# Fitting a nanobody to an anti-sigma factor antagonist

This site poses a problem in mixed chemistry. A proline-rich loop and the end of a helix offer nonpolar surface, while a neighbouring strand presents backbone polar groups and opposite charges close together. A binder has to cover the first kind of surface while satisfying the second.

The target is an anti-sigma factor antagonist from Kutzneria, or possibly one domain of it: MTDPHSTLEVVREDEEHAVVVRVLGELDMATTPLLAQRLYEAESTVVPPTPVVLDLGRLRFIGSTGLALLIEHHRRCAELGIELRLVADHNAVLKPLHLTSLDTIFTVVPTMRQALDIEG

The starting nanobody is: QVQLQESGGGLVQPGGSLRLSCAASGSSFTIIYAGWYRQTPGNQRELVATIVRTGRTYYADSLKGRFTISRENAENTVYLQMNSLKPEDTAIYYCKYVVLLDGLGQKRYWGQGTQVTVSS

Predicted starting complex, target first:
């Protein structure tokens, strides 16, 4: 469900070997509740070892509230036995992750293909 | 860093049993999940069984009732008990750990593989 006035769009796609949550727009204090709900829903339906793949490739901005949400769901996935993978290859996402050292904590890959093929 | 040591493979007659083990050593970690996969030449790795941090287990449908995955927390060891073995179970078996390394970073580790051969 997409709010036509929202600066964030979240699309879920179930692949054979992953649940993909694709995010477009800006992730800030006003929009994080939408992503939080969609991540919670995905995490509740996933059967290990199927990963949740969060595709941030179309995200133009991520603020501190967005980073906090990613940290929260990193821990929630781990508690549930779920691998979380982030897809990003651009500075709007990579720079905030690097500046906060979250790039050493999350699994971050540059393409969806790599996120799906990480198992080999 | 974490290293995985697989053992317990070998040659067995149809109807026989084997117990595979996968011991993890190295850096401190918290398990997200561990599992066993198998692979025959020319085919993709196939999920066999998964065990998550809480102890819940998941199995491939084709293996119902013949294989049991279990875990020994004190020694960071995961086991696969394989009963009623059939020639089609012949494969290289790989263990996999997905962990929070040092309580923080999500990492994946694969074992080297152990050959299981079921033959008259």
């Amino acid at each position: 469900m997409t709010d036509p006035h929202s600066t964030l769009e979240v699309v879920r796609e179930d692949e054979e070997h992953a649940v993909v949550v694709r995010v477009l727009g800006e992730l800030d204090m006003a929009t994080t509740p939408l992503l939080a709900q969609r991540l919670y829903e995905a995490e509740s339906t996933v059967v290990p070892p199927t990963p949740v793949v969060l595709d941030l490739g179309r995200l133009r901005f991520i603020g501190s509230t967005g980073l906090a949400l990613l940290i929260e769901h990193h821990r929630r996935c781990a508690e549930l036995g779920i691998e979380l993978r982030l897809v990003a290859d651009h500075n709007a996402v990579l720079k905030p992750l690097h500046l906060t050292s979250l790039d050493t904590i999350f699994t971050v890959v540059p393409t969806m293909r790599q996120a799906l093929d990480i198992e080999g | 860093q974490v290293q995985l040591q697989e053992s317990g493979g070998g040659l067995v007659q149809p109807g026989g049993s084997l117990r595979l083990s996968c011991a993890a050593s190295g850096s401190s970690f918290t398990i997200i999940y561990a599992g066993w996969y198998r692979q025959t030449p020319g085919n993709q790795r196939e999920l066999v069984a998964t065990i998550v941090r809480t102890g819940r287990t998941y199995y491939a449908d084709s293996l119902k009732g013949r294989f049991t995955i279990s875990r020994e927390n004190a020694e960071n060891t995961v086991y696969l008990q394989m009963n009623s073995l059939k020639p089609e179970d012949t494969a290289i078996y790989y263990c996999k750990y997905v962990v929070l390394l040092d309580g923080l970073g999500q990492k994946r580790y694969w074992g080297q593989g152990t050959q299981v051969t079921v033959s008259s």

Residues are numbered sequentially along each chain, not by an antibody scheme. All structures and binding changes here are computed, and none has been checked by experiment. Each mutant is compared with the parent, meaning the best design up to that point. Mutations are always in the binder.

## p.Leu104Ile

In your view, is p.Leu104Ile a gain or a loss for binding?

Result: Seemingly a large loss, by prediction. In the parent, CDR3 residue Leu104 rests against target Ile105 and makes a backbone hydrogen bond to target His74. The mutant yields no reliable complex. Isoleucine is just as nonpolar but branches nearer the backbone, which may disturb the loop's shape.

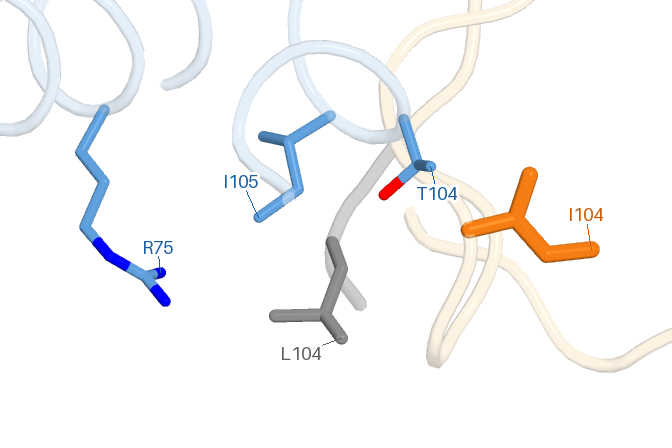
The p.Leu104Ile mutant laid onto the parent's pose, with the old side chain gray, the new one orange, and target Arg75, Thr104 and Ile105 blue. The close-ups each come from a single predicted structure, whose polar contacts are dashed; some don't hold up in repeat predictions, and the text doesn't count them.

## p.Thr50Ser

Hypothetically, would p.Thr50Ser make binding worse or better?

Result: Much worse, the model predicts. Thr50 in CDR2 lies against target Pro48 and Pro49, and with serine the binder can no longer be placed with confidence. Serine keeps the hydroxyl but lacks the methyl group, so that small nonpolar contact with the proline rings probably matters.

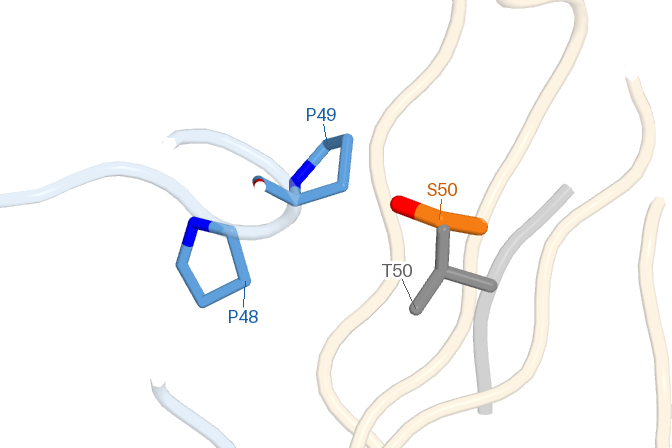
The p.Thr50Ser mutation beside target Pro48 and Pro49.

## p.Gly103Asp/p.Arg108Tyr

Is p.Gly103Asp/p.Arg108Tyr worth synthesizing for tighter binding?

Result: No, it is predicted to bind far worse. In the parent's CDR3, Gly103 grazes target Arg75. Arg108 forms a salt bridge with target Glu83, hydrogen-bonds to Thr107 and leans on Ile118, despite the like charge of target Arg85 nearby. No dependable pose emerges for the mutant. Lost loop flexibility or the lost positive charge could be responsible.

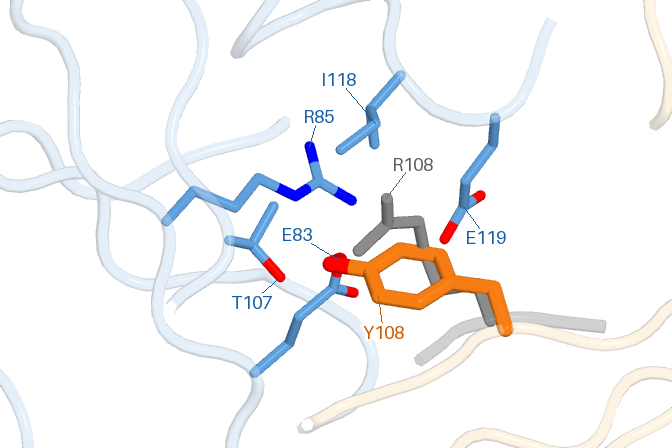
The p.Arg108Tyr mutation among target Glu83, Arg85, Thr107, Ile118 and Glu119.

## p.Gly105Ala

Does p.Gly105Ala retain, exceed or fall short of the parent's binding?

Result: It exceeds it in the prediction and becomes the new parent. Gly105 in CDR3 only brushes target Thr104 and Ile105, whereas alanine settles against Ile105. The added methyl plausibly covers a little nonpolar helix surface, and may also steady the loop.

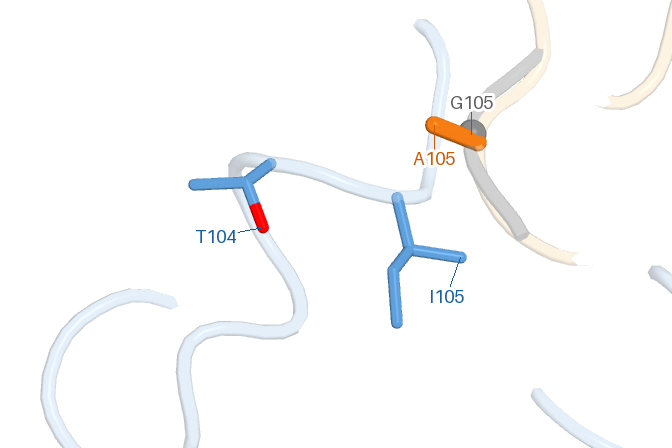
The p.Gly105Ala mutation beside target Thr104 and Ile105.

## p.Thr54Asn/p.Gln106Pro

Would one anticipate p.Thr54Asn/p.Gln106Pro to bind less well than the parent?

Result: Yes, much weaker binding is expected. Thr54 in CDR2 hardly reaches target Glu79, but Gln106 in CDR3 is closely engaged. It lies against target Glu83, hydrogen-bonds to Thr107 and the Leu84 backbone, and pairs backbone to backbone with target Ile105. The mutant has no trustworthy pose. Proline lacks both a side-chain amide and a backbone NH, making it the likelier cause, though the pair is not separated.

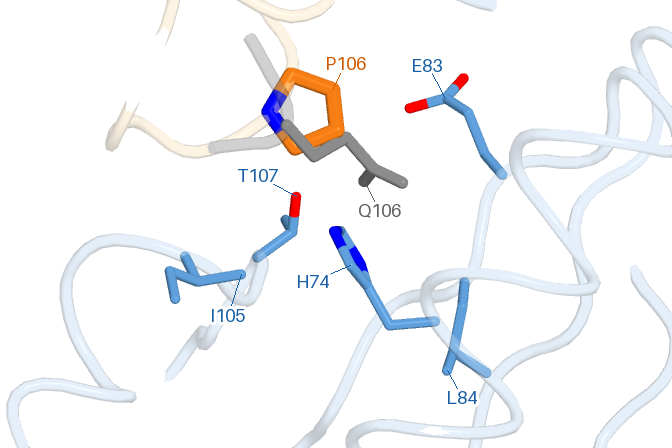
The p.Gln106Pro mutation with target His74, Glu83, Leu84, Ile105 and Thr107.

## p.Tyr58Met/p.Leu100Arg

Relative to the parent, would p.Tyr58Met/p.Leu100Arg raise or lower binding?

Result: Lower it sharply, according to the model. At CDR2 position 58, methionine keeps tyrosine's contact with target Val47 but trades Pro48 for Pro49. In CDR3, Leu100 covers target Ala78, which arginine scarcely meets. Binder Tyr33 and Thr50 gain contacts, but Ile32 leaves target Ile82, and Gln106 loses target Glu83 and Leu84. A charge beside a nonpolar helix patch may be unseating the binder, though this pair alone cannot show it.

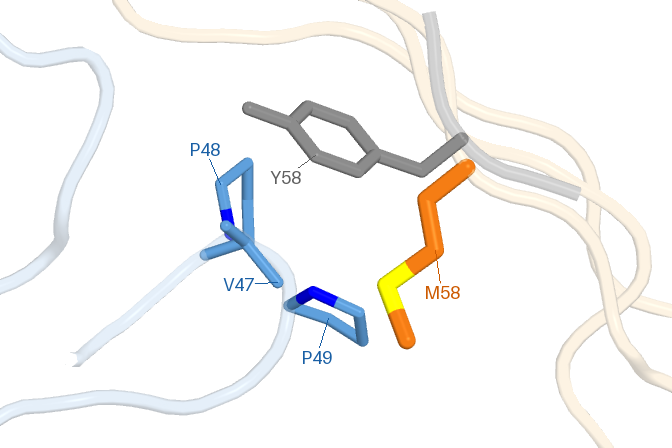
The p.Tyr58Met mutation beside target Val47, Pro48 and Pro49.

## p.Lys107Leu/p.Arg108Val

Would you call p.Lys107Leu/p.Arg108Val a gain or a loss?

Result: A large predicted loss. Lys107 in CDR3 skims target Thr104, and leucine finds no lasting contact. In this parent, Arg108 lies along target Ile118 and hydrogen-bonds to its backbone, while the shorter valine merely grazes target Glu83. Removing both positive charges near an acidic surface may hurt, as may losing arginine's reach.

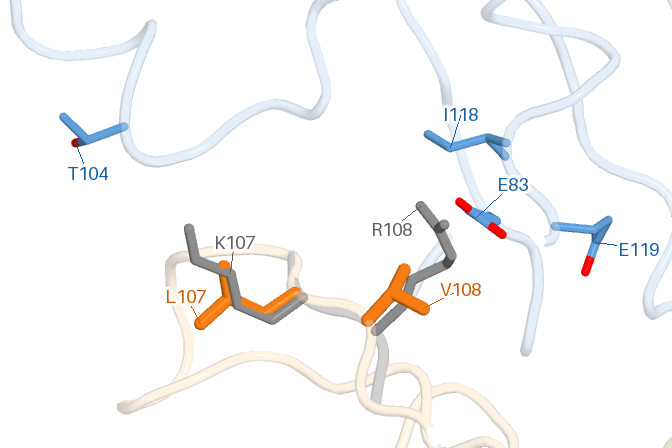
The p.Lys107Leu/p.Arg108Val mutations with target Glu83, Thr104, Ile118 and Glu119.

## p.Ile31Leu

Hypothetically, would p.Ile31Leu improve or impair binding?

Result: Neither, as modelled, and the parent stays. This CDR1 position has no persistent contact with the target as either residue, which probably explains the indifference. Binder Arg108 comes near target Arg85 without evident cost.

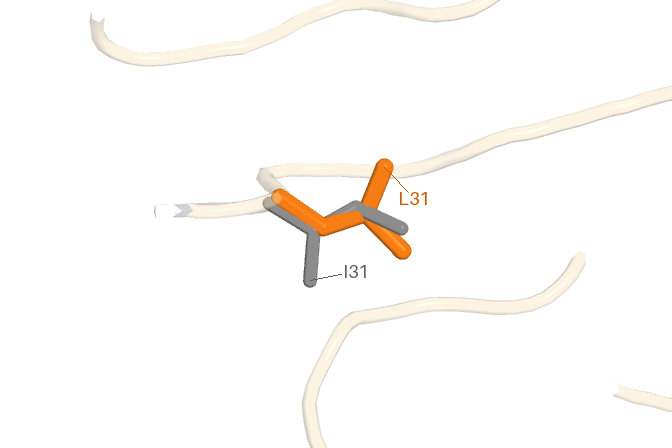
The p.Ile31Leu mutation, with no target residue close enough to be drawn.

## p.Tyr33Phe/p.Tyr58Lys

If tighter binding is the goal, is p.Tyr33Phe/p.Tyr58Lys worth making?

Result: Probably not; predicted binding is about unchanged, and the parent stays. Phenylalanine keeps the contact that Tyr33 in CDR1 makes with target Pro49, suggesting that the ring is enough here. Lys58 only skirts the Val47 and Pro48 surface that tyrosine covers, and binder Arg108 loses its hydrogen bond to target Ile118. Unless the mutations offset each other, those contacts contribute little.

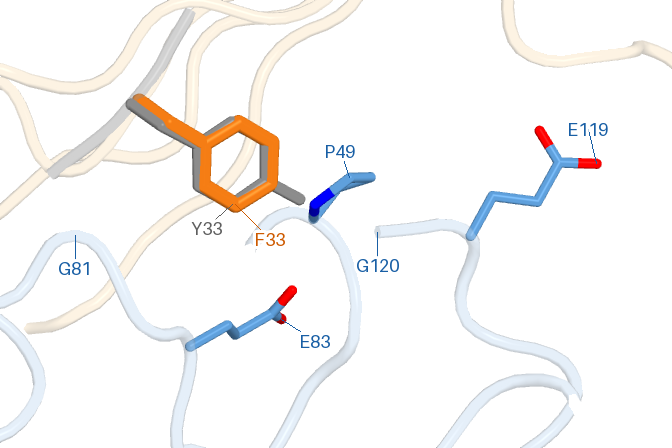
The p.Tyr33Phe mutation with target Pro49, Gly81, Glu83, Glu119 and Gly120.

## p.Tyr58Val

Does p.Tyr58Val match, exceed or fall short of the parent?

Result: It roughly matches it in the prediction and is not carried forward. Valine holds on to target Val47 but gives up Pro48, and binder Arg108 again loses its hydrogen bond to target Ile118. Position 58 appears not to need an aromatic ring, which shifts suspicion in p.Tyr58Met/p.Leu100Arg toward the arginine.

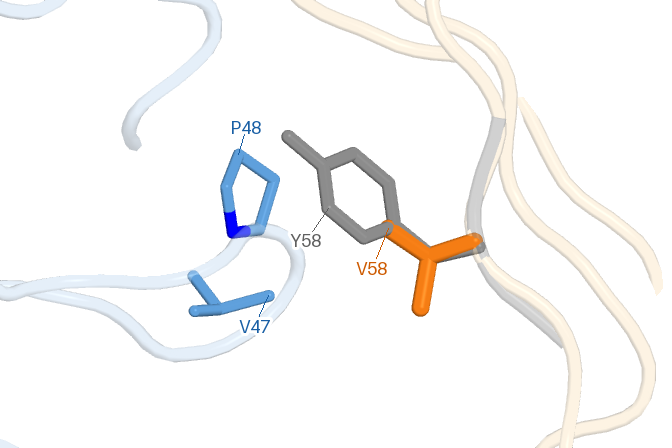
The p.Tyr58Val mutation beside target Val47 and Pro48.

## p.Gln106Phe

Should one expect p.Gln106Phe to bind less well than the parent?

Result: Yes, far weaker binding is predicted, and no credible pose is found. Glutamine hydrogen-bonds to target Thr107 and the Leu84 backbone, which a phenyl ring cannot do. The ring probably leaves those polar groups unsatisfied and may also crowd the space between helix and strand.

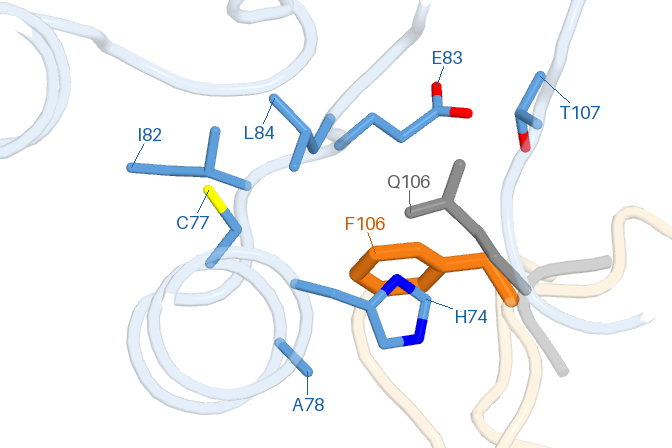
The p.Gln106Phe mutation among target His74, Cys77, Ala78, Ile82, Glu83, Leu84 and Thr107.

## p.Gln106Thr

Compared with the parent, would p.Gln106Thr raise or lower binding?

Result: Lower it, most likely, though the predicted drop is milder than with phenylalanine. Threonine preserves the backbone pairing with target Ile105 but loses Glu83, Leu84 and Thr107. Binder Tyr33 picks up target Glu83, and Arg108 moves its hydrogen bond from target Ile118 to Thr107, nearer Arg85. Polarity alone seems insufficient at position 106: glutamine's length apparently delivers the amide to its partners.

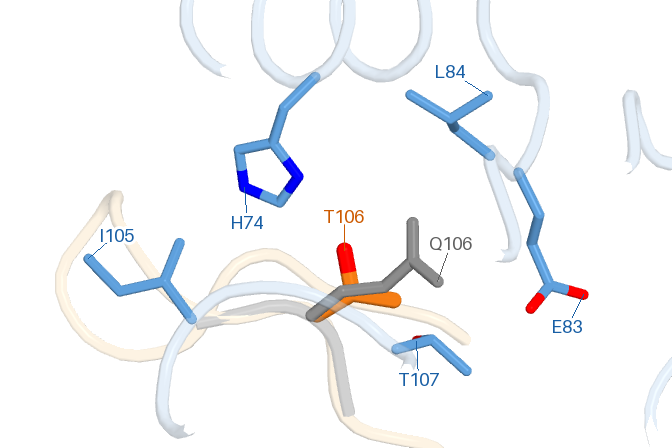
The p.Gln106Thr mutation with target His74, Glu83, Leu84, Ile105 and Thr107.

## p.Ile32Ala

As you see it, is p.Ile32Ala a gain or a loss?

Result: Seemingly a heavy loss, in the model. Ile32 in CDR1 nestles against target Ala78, Gly81 and Ile82, where the helix gives way to a loop. With alanine, the binder's placement becomes uncertain. A lone methyl is presumably too small to fill this nonpolar spot.

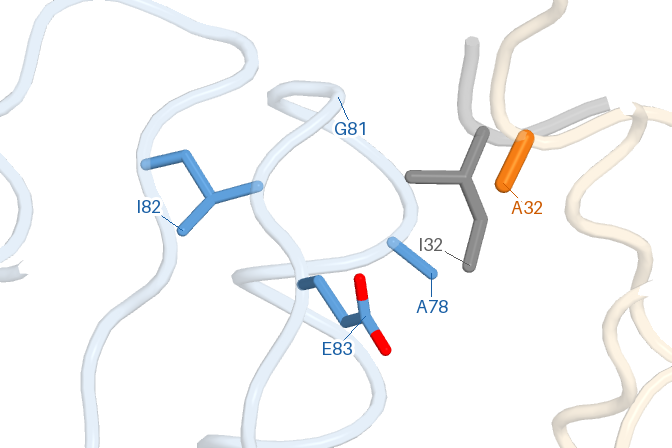
The p.Ile32Ala mutation with target Ala78, Gly81, Ile82 and Glu83.

## p.Val52Ile/p.Val98Ala

Hypothetically, would p.Val52Ile/p.Val98Ala make binding worse or better?

Result: Better, by prediction, and this mutant becomes the parent. Ile52 in CDR2 meets target Pro48 and Gly81, as valine does, and Ala98 in CDR3 keeps valine's contact with target Glu83. Binder Tyr33 gains Glu83, and Arg108 moves its hydrogen bond from target Ile118 to Thr107, nearer Arg85. Those shifts also occur in p.Gln106Thr, so they do not explain the gain by themselves. Fuller packing at 52 or more room at 98 could help, but neither mutation is tested alone.

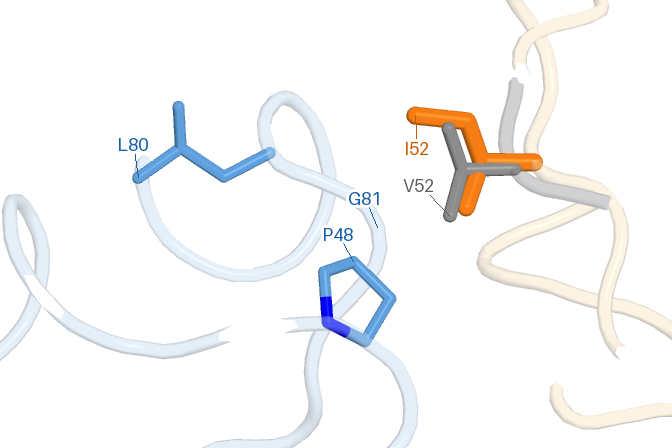
The p.Val52Ile mutation beside target Pro48, Leu80 and Gly81.

## p.Leu100Arg

Is p.Leu100Arg on its own worth synthesizing for tighter binding?

Result: No, it is expected to bind much worse. Arginine still lies against target Ala78, and binder Gln106 gains target His74. However, binder Ile32, Thr50 and Ala98 lose their contacts with target Ile82, Pro49 and Glu83, respectively. Both Arg100 mutants separate Ile32 from Ile82, suggesting that a long, charged side chain here disturbs packing well beyond its own position.

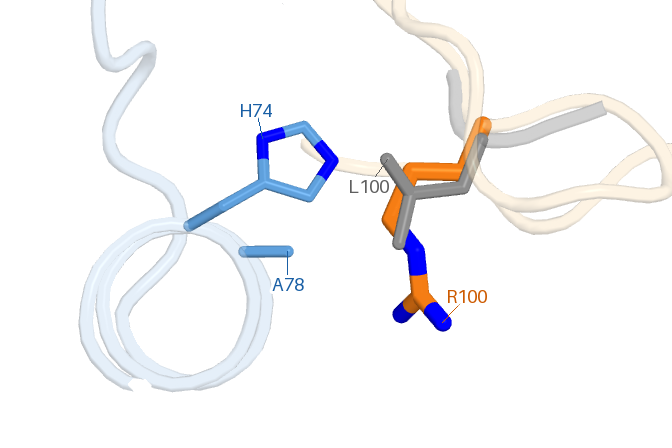
The p.Leu100Arg mutation beside target His74 and Ala78.

## p.Ile32Leu/p.Arg108Thr

Does p.Ile32Leu/p.Arg108Thr retain, exceed or fall short of the parent's binding?

Result: It falls far short in the prediction, with no convincing pose. Leucine changes the shape presented to target Ala78, Gly81 and Ile82. Threonine cannot reproduce Arg108's salt bridge to target Glu83 and is probably too short to span Thr107 and Ile118. Either mutation could account for the loss.

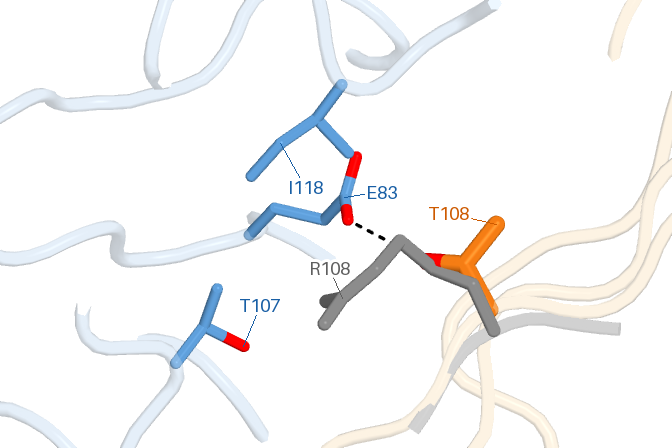
The p.Arg108Thr mutation with target Glu83, Thr107 and Ile118.

## p.Ile32Tyr

Would one anticipate weaker binding from p.Ile32Tyr than from the parent?

Result: Yes, the model anticipates much weaker binding. Tyrosine touches target Ala78, Gly81 and Ile82 just as isoleucine does, and the only contact lost is between binder Gln106 and target Glu83. That hardly explains so large a drop. Together with the alanine mutant, it suggests that position 32 needs a particular size and shape.

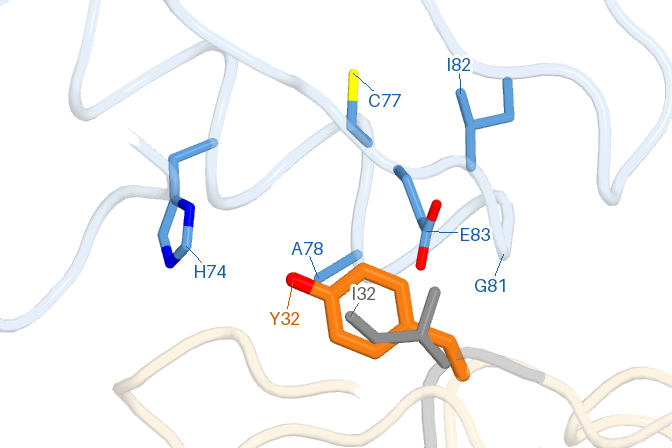
The p.Ile32Tyr mutation among target His74, Cys77, Ala78, Gly81, Ile82 and Glu83.

## The final design

The best design carries p.Val52Ile/p.Val98Ala/p.Gly105Ala. Its interface is modelled with confidence, and it is predicted to bind far better than the starting nanobody.

Its sequence is: QVQLQESGGGLVQPGGSLRLSCAASGSSFTIIYAGWYRQTPGNQRELVATIIRTGRTYYADSLKGRFTISRENAENTVYLQMNSLKPEDTAIYYCKYAVLLDGLAQKRYWGQGTQVTVSS

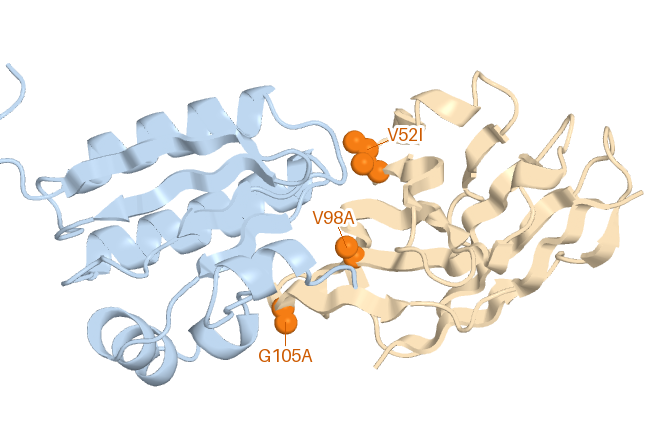
The final complex, with the target pale blue, the binder pale orange, and side chains that differ from the start shown as orange spheres.

## What this target wants

The predictions favor closely fitted nonpolar side chains over the target's helix end, with binder Ile32 against Ala78, Gly81 and Ile82, and binder Leu100 on Ala78. At the target's proline loop they favor Thr50, methyl included. In CDR3 they favor Leu104 followed by alanine, although Ala105's contact with target Ile105 is not evident in the final model. Ile52 and Ala98 are supported only as a pair.

Along the target's strand, the predictions favor long polar side chains. Binder Gln106 reaches target Thr107 and the Leu84 backbone, while binder Lys96 and Arg108 form salt bridges with target Glu83, and Lys96 also with Glu119. Every mutant lacking Arg108 is predicted to bind far worse, though each carries a second mutation.

Binder positions 31 and 58 look tolerant, and position 33 appears to accept phenylalanine. The changes to avoid, as modelled, are a much smaller or bulkier residue at 32, arginine at 100, and a short or nonpolar one at 106. Even conservative swaps, such as serine at 50 or isoleucine at 104, carry a large predicted cost.